Client: The target is gamma-glutamylcyclotransferase from Gammaproteobacteria.

Target sequence: MSEAYLFVYGSLRRACAAPSHALIAEHCAFVATAHLNAQLFEIDGYPGAVASDDPRDRVTGELYRIHDEARLFATLDDYEECSARFVQPHEYRRAKRPVTAEDGRLLDAWTYLYNRPTAASRRIVSGDYLDPGPRP

Starting minibinder: SAEEEAERLLERLKELKEKEEEVKDKDLARRREMEYNLRSANRQVREILFIIRGGGKLSEEDRKLVEELKEKVEELQEYFEQ

The predicted pose of the binder on its target:
Amino acid sequence: MSEAYLFVYGSLRRACAAPSHALIAEHCAFVATAHLNAQLFEIDGYPGAVASDDPRDRVTGELYRIHDEARLFATLDDYEECSARFVQPHEYRRAKRPVTAEDGRLLDAWTYLYNRPTAASRRIVSGDYLDPGPRP
Amino acid sequence: SAEEEAERLLERLKELKEKEEEVKDKDLARRREMEYNLRSANRQVREILFIIRGGGKLSEEDRKLVEELKEKVEELQEYFEQ
């Protein structure tokens, strides 16, 4: 039986200390800090990660082992407004992507990727939502 | 215009987002509900702007949504700005 993982890089992170973390805390166990090969953008106060072909592009996040996949994603897909009851195209999409845990392990994890153009969005160059850099 | 109203609402929601960390409400369920409502309103406003910036016209239903969002943003402001 394969293990399922979740990678979060925004307000769902334990490190953000936001109430939304509770959405994953009942269904997941923290594994490690991890990195996703992606670029991070600020989307009107919220983070959005877009997959990148440049291996130097990293988004910092948290890796969780999932206890209850069905319940977790029923909750999270609604929270991210990408479940069947929301009109497409969805702003975020759930996708499985390799992430690198802090101990060097490469694991496939579910994550929510931003699904719209980012040309007008500010890039968070650090790749870390908690280190957003100077704002204009 | 509806675009100008939506942009103003978006800026307001971003200001409220910055205030999230300052909320002192001990009712964790209510805090989660308000955080979700803030995120949902922000996303709804961005959907309206996405339509306009893509060259579409707002339907009458979309214009009614803008008016509903104005009320929702006022309620969120009351909660987050205390």

Consultant: All structures and binding outcomes here are computed predictions rather than measurements.

Client: Binder Asn42 hydrogen-bonds to the backbone of target Asp44 and rests against Tyr46. Does Asn42Ala give stronger binding than the start?

Consultant: No, predicted binding weakens, and the model cannot place the binder reliably. Alanine has no amide to make that hydrogen bond and less surface to offer the ring, which may explain it. The start remains the working design.

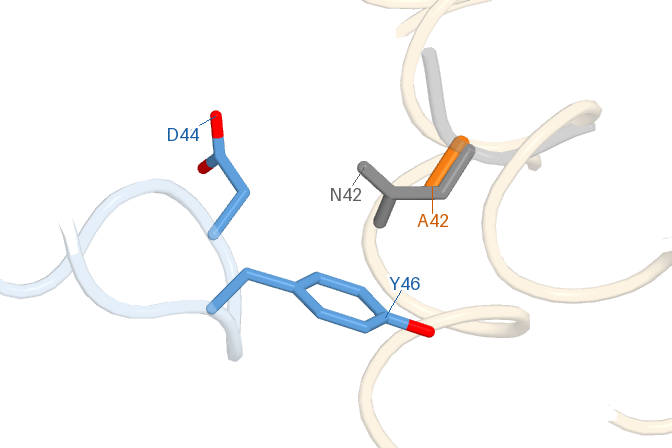
Asn42Ala overlaid on the earlier pose, with the old side chain gray, the new one orange, and target Asp44 and Tyr46 blue. Throughout, dashed lines are the polar contacts of just the one model drawn; only those that persist from model to model count as bonds in the text.

Client: Binder Glu47 forms a salt bridge with target Arg116. Tell me what Glu47Asp does to affinity.

Consultant: It lowers predicted affinity and leaves the docking uncertain. The charge is unchanged, so the cost may come from aspartate's shorter reach or its poorer fit in a helix.

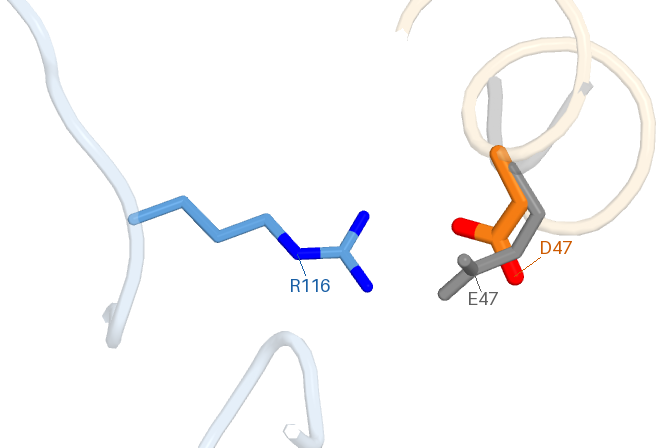
Glu47Asp beside target Arg116.

Client: Binder Lys17 lies against target Tyr46 and hydrogen-bonds to Tyr129. After Lys17Met, how well does the design bind?

Consultant: Probably less well, as modelled, and no dependable complex emerges. Methionine is similarly long but lacks the amino group, suggesting that lysine's charged, hydrogen-bonding tip matters.

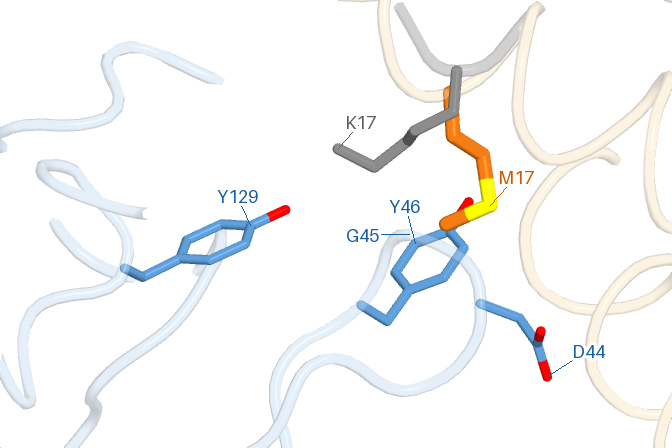
Lys17Met with target Asp44, Gly45, Tyr46 and Tyr129.

Client: Binder Arg31 leans on target Pro19. Judge Arg31Leu: does binding drop?

Consultant: Yes, it is predicted to drop. Leucine could in principle suit a proline ring, and with the binder's placement unresolved, the contacts don't explain the loss.

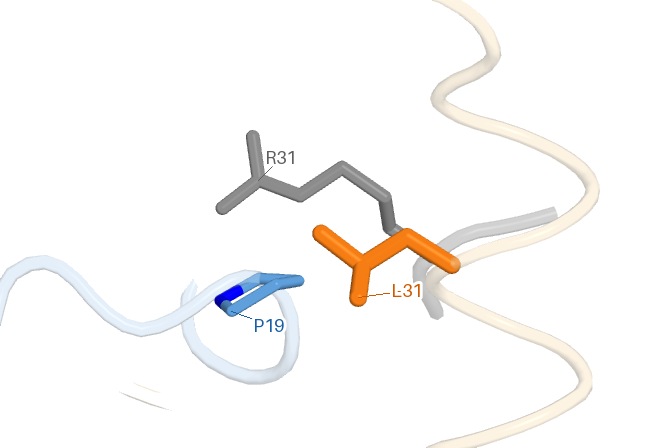
Arg31Leu next to target Pro19.

Client: Binder Phe50 sits against target Arg116. Does Phe50Glu bind more strongly than the working design?

Consultant: No, computed binding weakens, with no trustworthy structure to inspect. Although glutamate offers the opposite charge, Arg116 may be better served by a broad, uncharged surface.

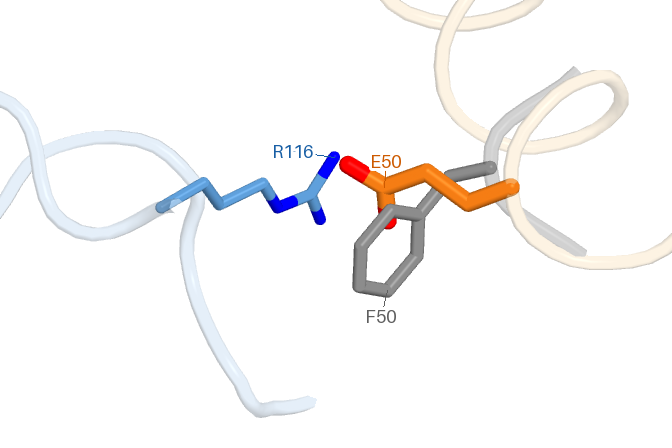
Phe50Glu near target Arg116.

Client: Lys14, on the binder's first helix, touches target Asp44. What does Lys14Leu do to affinity?

Consultant: It lowers it in the prediction, and the binding geometry becomes unclear. Removing a positive charge beside an acidic loop residue is a plausible cause.

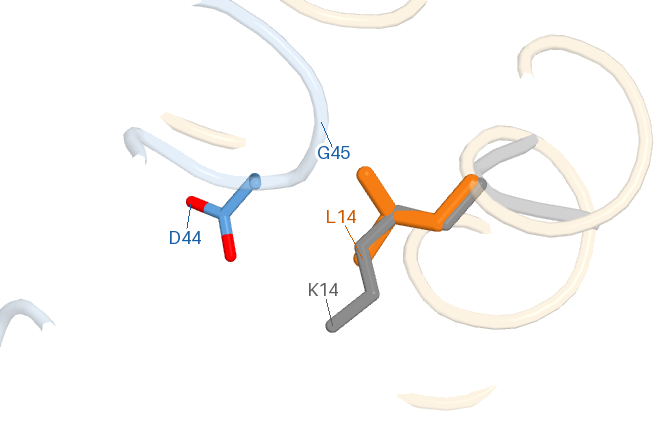
Lys14Leu with target Asp44 and Gly45.

Client: Binder Asn42 meets target Asp44 and Tyr46, while binder Phe50 meets target Arg116. After Asn42Tyr and Phe50Leu together, how well does it bind?

Consultant: The expectation is less well, with no settled arrangement of the two proteins. Tyrosine might crowd the target loop, or leucine might cover Arg116 poorly, but the effects cannot be separated.

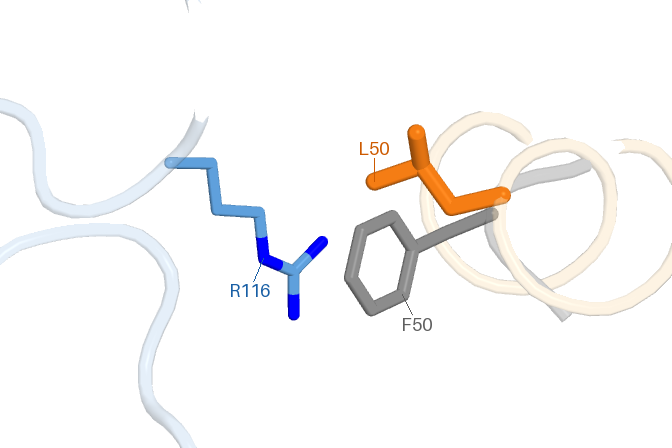
Phe50Leu beside target Arg116.

Client: Binder Arg43 forms salt bridges with target Glu80 and Glu91, hydrogen-bonds to the backbone of Tyr79 and Glu80, and nestles against Glu80, Glu81 and Tyr92. Does binding drop with Arg43Glu?

Consultant: Yes, modelled binding drops, and no convincing fit appears. The mutation puts a negative charge among three target glutamates, probably turning attraction into repulsion.

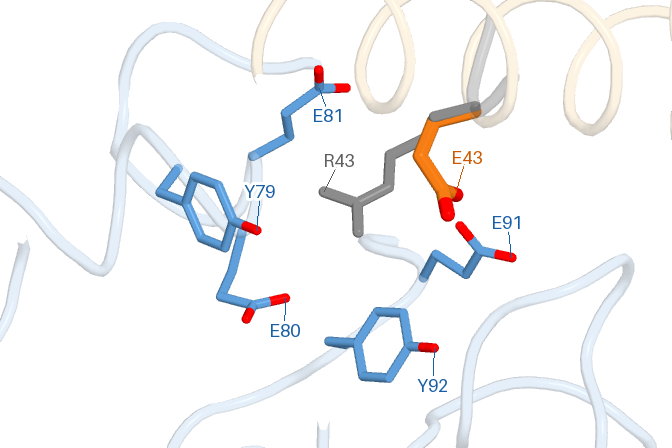
Arg43Glu among target Tyr79, Glu80, Glu81, Glu91 and Tyr92.

Client: Leu10, in the binder's first helix, contacts target Asp44. Does Leu10Val strengthen binding?

Consultant: No, predicted binding weakens, and the new contacts cannot be read reliably. Valine is shorter and less favorable in helices, so it may fall short of the loop or unsettle its own helix.

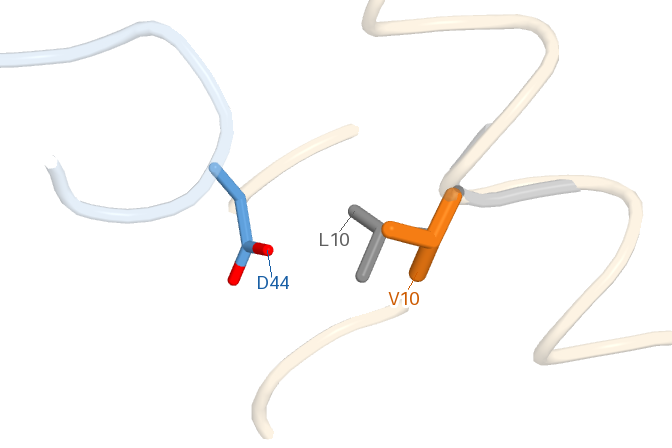
Leu10Val near target Asp44.

Client: Back at binder Arg43, among the target's glutamates, what does Arg43Met do to affinity?

Consultant: It lowers computed affinity, leaving the binder without a clear seat. Methionine brings no repelling charge, so the loss suggests that arginine's charge and hydrogen bonds contribute something that length alone cannot.

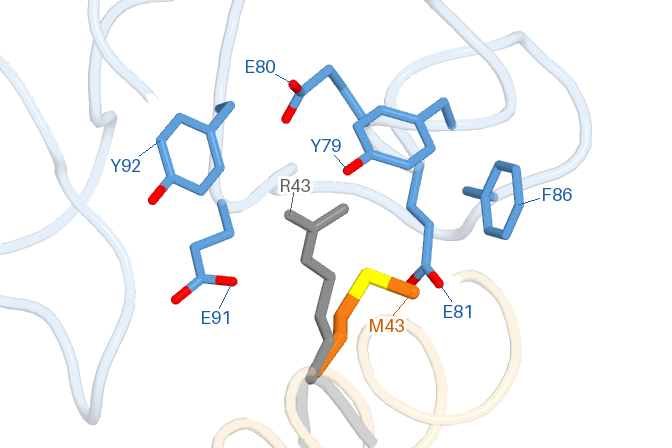
Arg43Met with target Tyr79, Glu80, Glu81, Phe86, Glu91 and Tyr92.

Client: Binder Ser40 hydrogen-bonds to target Glu81. How well does the design bind after Ser40Glu?

Consultant: Probably less well, according to the model, and its orientation is in doubt. A small hydrogen-bond donor becomes a larger acid, which Glu81 likely repels.

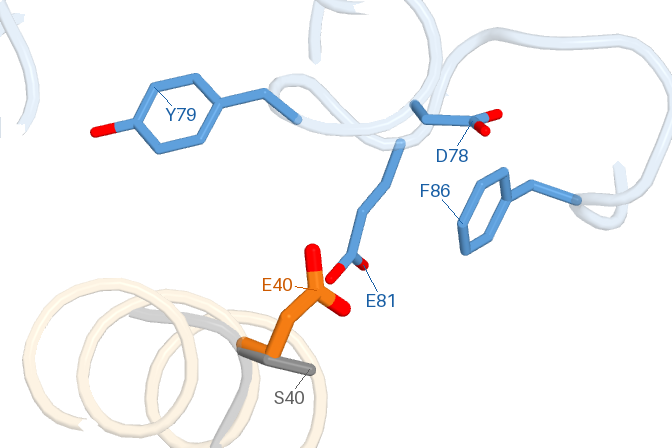
Ser40Glu with target Asp78, Tyr79, Glu81 and Phe86.

Client: Judge Lys14Met, at the binder lysine that touches target Asp44. Does binding drop?

Consultant: Yes, it drops in the prediction, with no well-defined complex. Both flexible methionine and branched leucine do worse than lysine, which points toward charge rather than shape.

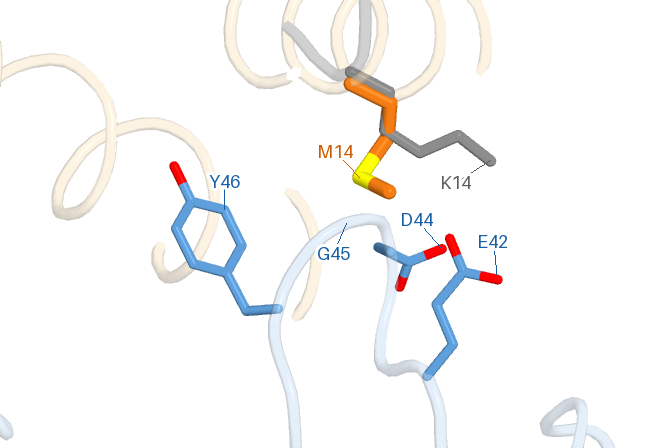
Lys14Met near target Glu42, Asp44, Gly45 and Tyr46.

Client: Arg32, on the binder's second helix, rests on target Pro19 and Ala22. Does Arg32Leu bring stronger binding?

Consultant: Yes, far stronger binding is predicted, and this becomes the working design. Leu32 fits against target Pro19, Ser20 and Leu23, a largely nonpolar helical patch that probably suits leucine better than a charged group. Binder Leu28 also reaches Pro19, and binder Arg43 gains a salt bridge to target Glu81, though binder Glu35 loses its hydrogen bond to the target's Ser20 backbone.

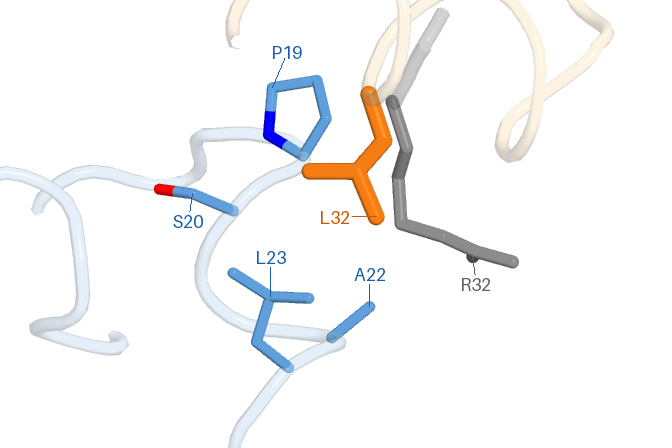
Arg32Leu with target Pro19, Ser20, Ala22 and Leu23.

Client: Binder Tyr36 now touches target Tyr79 and hydrogen-bonds to Glu81, while binder Phe50 has no consistent partner. What do Tyr36Val and Phe50Met together do to affinity?

Consultant: They raise predicted affinity, and both are kept. Val36 retains the Tyr79 contact without the hydrogen bond, and Met50 lies against target Arg116. Binder Glu35 gains packing and a hydrogen bond with target Ser20, while binder Leu28 leaves target Pro19. A smaller residue at 36 may let the helix settle, or flexible methionine may reach Arg116 more easily, but neither mutation can be credited alone.

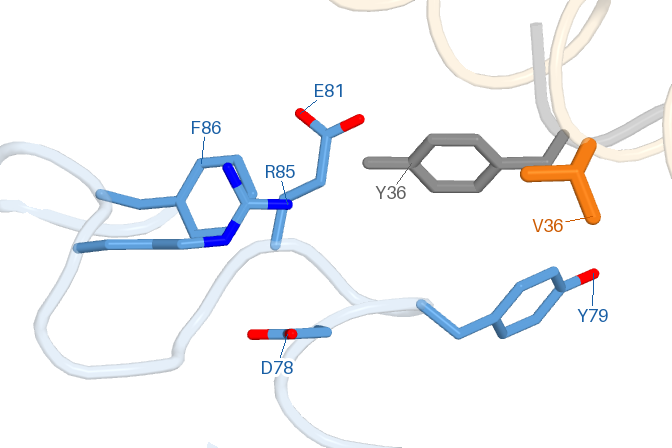
Tyr36Val with target Asp78, Tyr79, Glu81, Arg85 and Phe86.

Client: Binder Lys17 still contacts target Tyr46 and hydrogen-bonds to Tyr129. After Lys17Glu, how well does it bind?

Consultant: Far less well, the prediction says, with no credible docking. Glutamate reverses the charge and, like methionine, lacks the amino group, reinforcing the idea that this site prefers a positive hydrogen-bond donor.

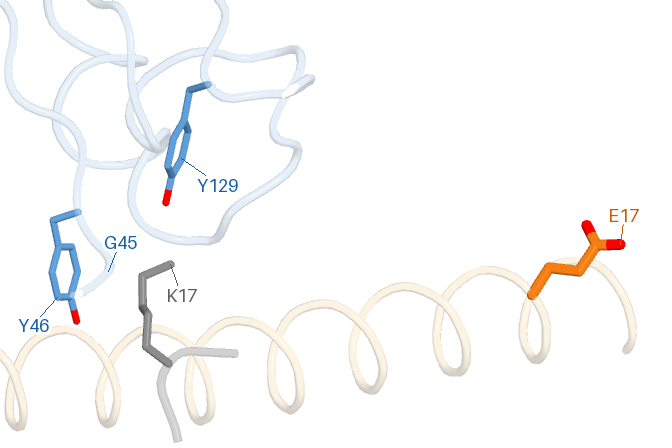
Lys17Glu beside target Gly45, Tyr46 and Tyr129.

Client: Judge Glu47Arg, which replaces the binder's salt-bridge partner for target Arg116. Does binding drop?

Consultant: No, modelled binding climbs, and the mutation joins the working design. Arg47 only grazes Arg116, while binder Arg43 gains packing against target Glu91. The salt bridge is evidently dispensable, so its loss alone would hardly explain Glu47Asp. A long, helix-friendly side chain may be what counts, with positive charge perhaps suiting this acidic face.

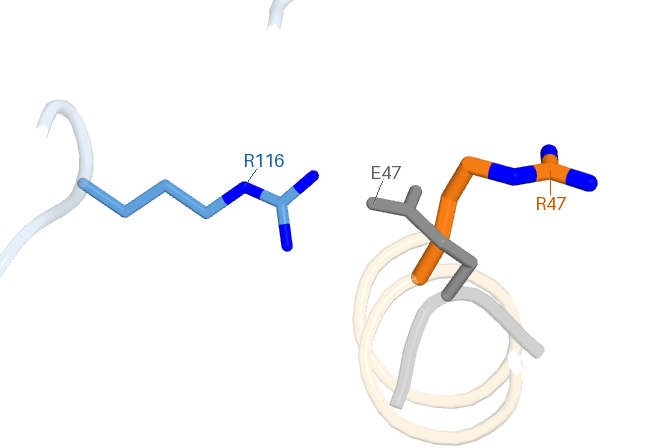
Glu47Arg near target Arg116.

Client: Binder Leu38 just brushes target Tyr46. Binder Arg43 pairs with target Glu80 and Glu91, hydrogen-bonds to the Glu80 backbone, and touches Glu81 and Tyr92. Do Leu38Phe and Arg43Lys together strengthen binding?

Consultant: No, predicted binding weakens greatly and the placement becomes unreliable, so neither is kept. Lysine preserves the charge but may not reproduce arginine's spread of hydrogen bonds. The bulkier phenylalanine could also be responsible.

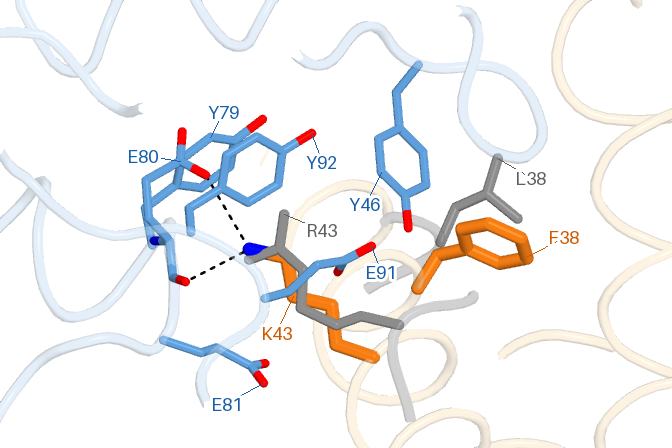
Leu38Phe and Arg43Lys with target Tyr46, Tyr79, Glu80, Glu81, Glu91 and Tyr92.

Client: Binder Met50 rests against target Arg116. Tell me what Met50Tyr does to affinity.

Consultant: It raises expected affinity and is carried forward. Tyr50 keeps that contact, and its ring may offer arginine a better surface. Binder Arg39 gains a hydrogen bond to target Tyr79, and binder Arg46 presses against target Glu91. In exchange, binder Arg43 gives up its packing and salt bridge with Glu91, and binder Glu35 loses a hydrogen bond to the target's Ser20 backbone that comes and goes between designs.

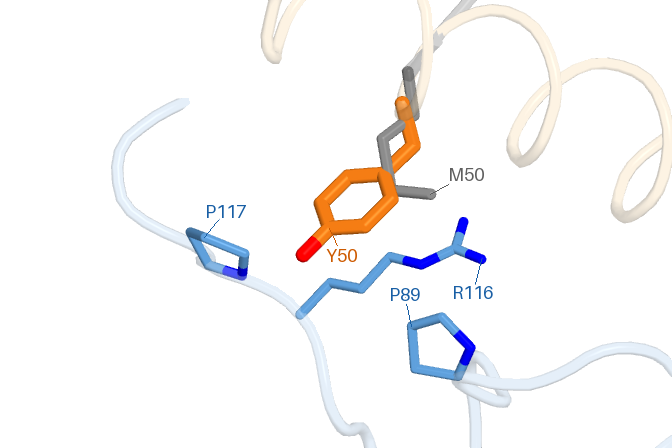
Met50Tyr with target Pro89, Arg116 and Pro117.

Client: Which design comes out best overall?

Consultant: The one carrying Arg32Leu, Tyr36Val, Glu47Arg and Phe50Tyr, the last reached by way of methionine. It is predicted to bind far better than the start, with a confidently modelled interface.

Its sequence: SAEEEAERLLERLKELKEKEEEVKDKDLARRLEMEVNLRSANRQVRRILYIIRGGGKLSEEDRKLVEELKEKVEELQEYFEQ

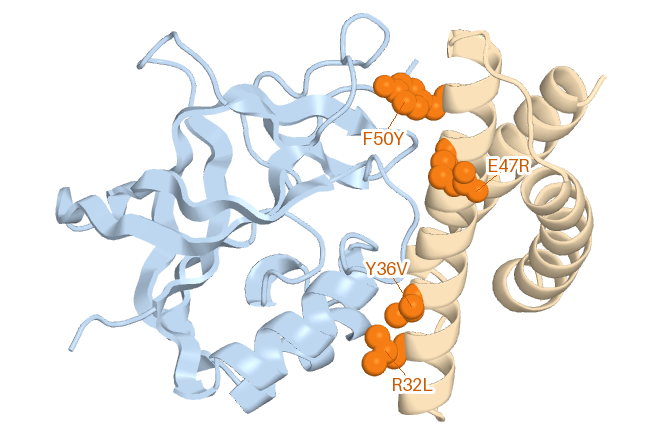
The whole final complex, with the target pale blue, the binder pale orange, and side chains that differ from the start as orange spheres.

Client: What does this target want from a binder?

Consultant: The predictions favor positive side chains facing its acidic center. On the binder's second helix, Arg39 and Arg43 pair with target Glu80, and Arg46 pairs with target Asp44 and Glu91, though only Arg43 is probed by mutation. Nearby they favor compact polar residues, with binder Ser40 at target Glu81 and binder Asn42 at target Tyr46. On the first helix, they favor Lys17 for target Tyr46 and Tyr129, Leu10 for target Asp44, and Lys14, although it makes no steady contact in the final complex.

Toward the edges, the predictions favor uncharged packing. The clearest single gain is binder Leu32 on the target's Pro19 and Leu23 patch. Binder Tyr50 suits target Arg116, and binder Val36 is enough to touch target Tyr79. Arginine is preferred at binder positions 31 and 47, for reasons the contacts leave unclear.

They argue against acids at binder positions 17, 40, 43 and 50, against shortening Leu10, Asn42 or residue 47, and against trading the positive charges at 14, 17, 31 and 43 for nonpolar side chains.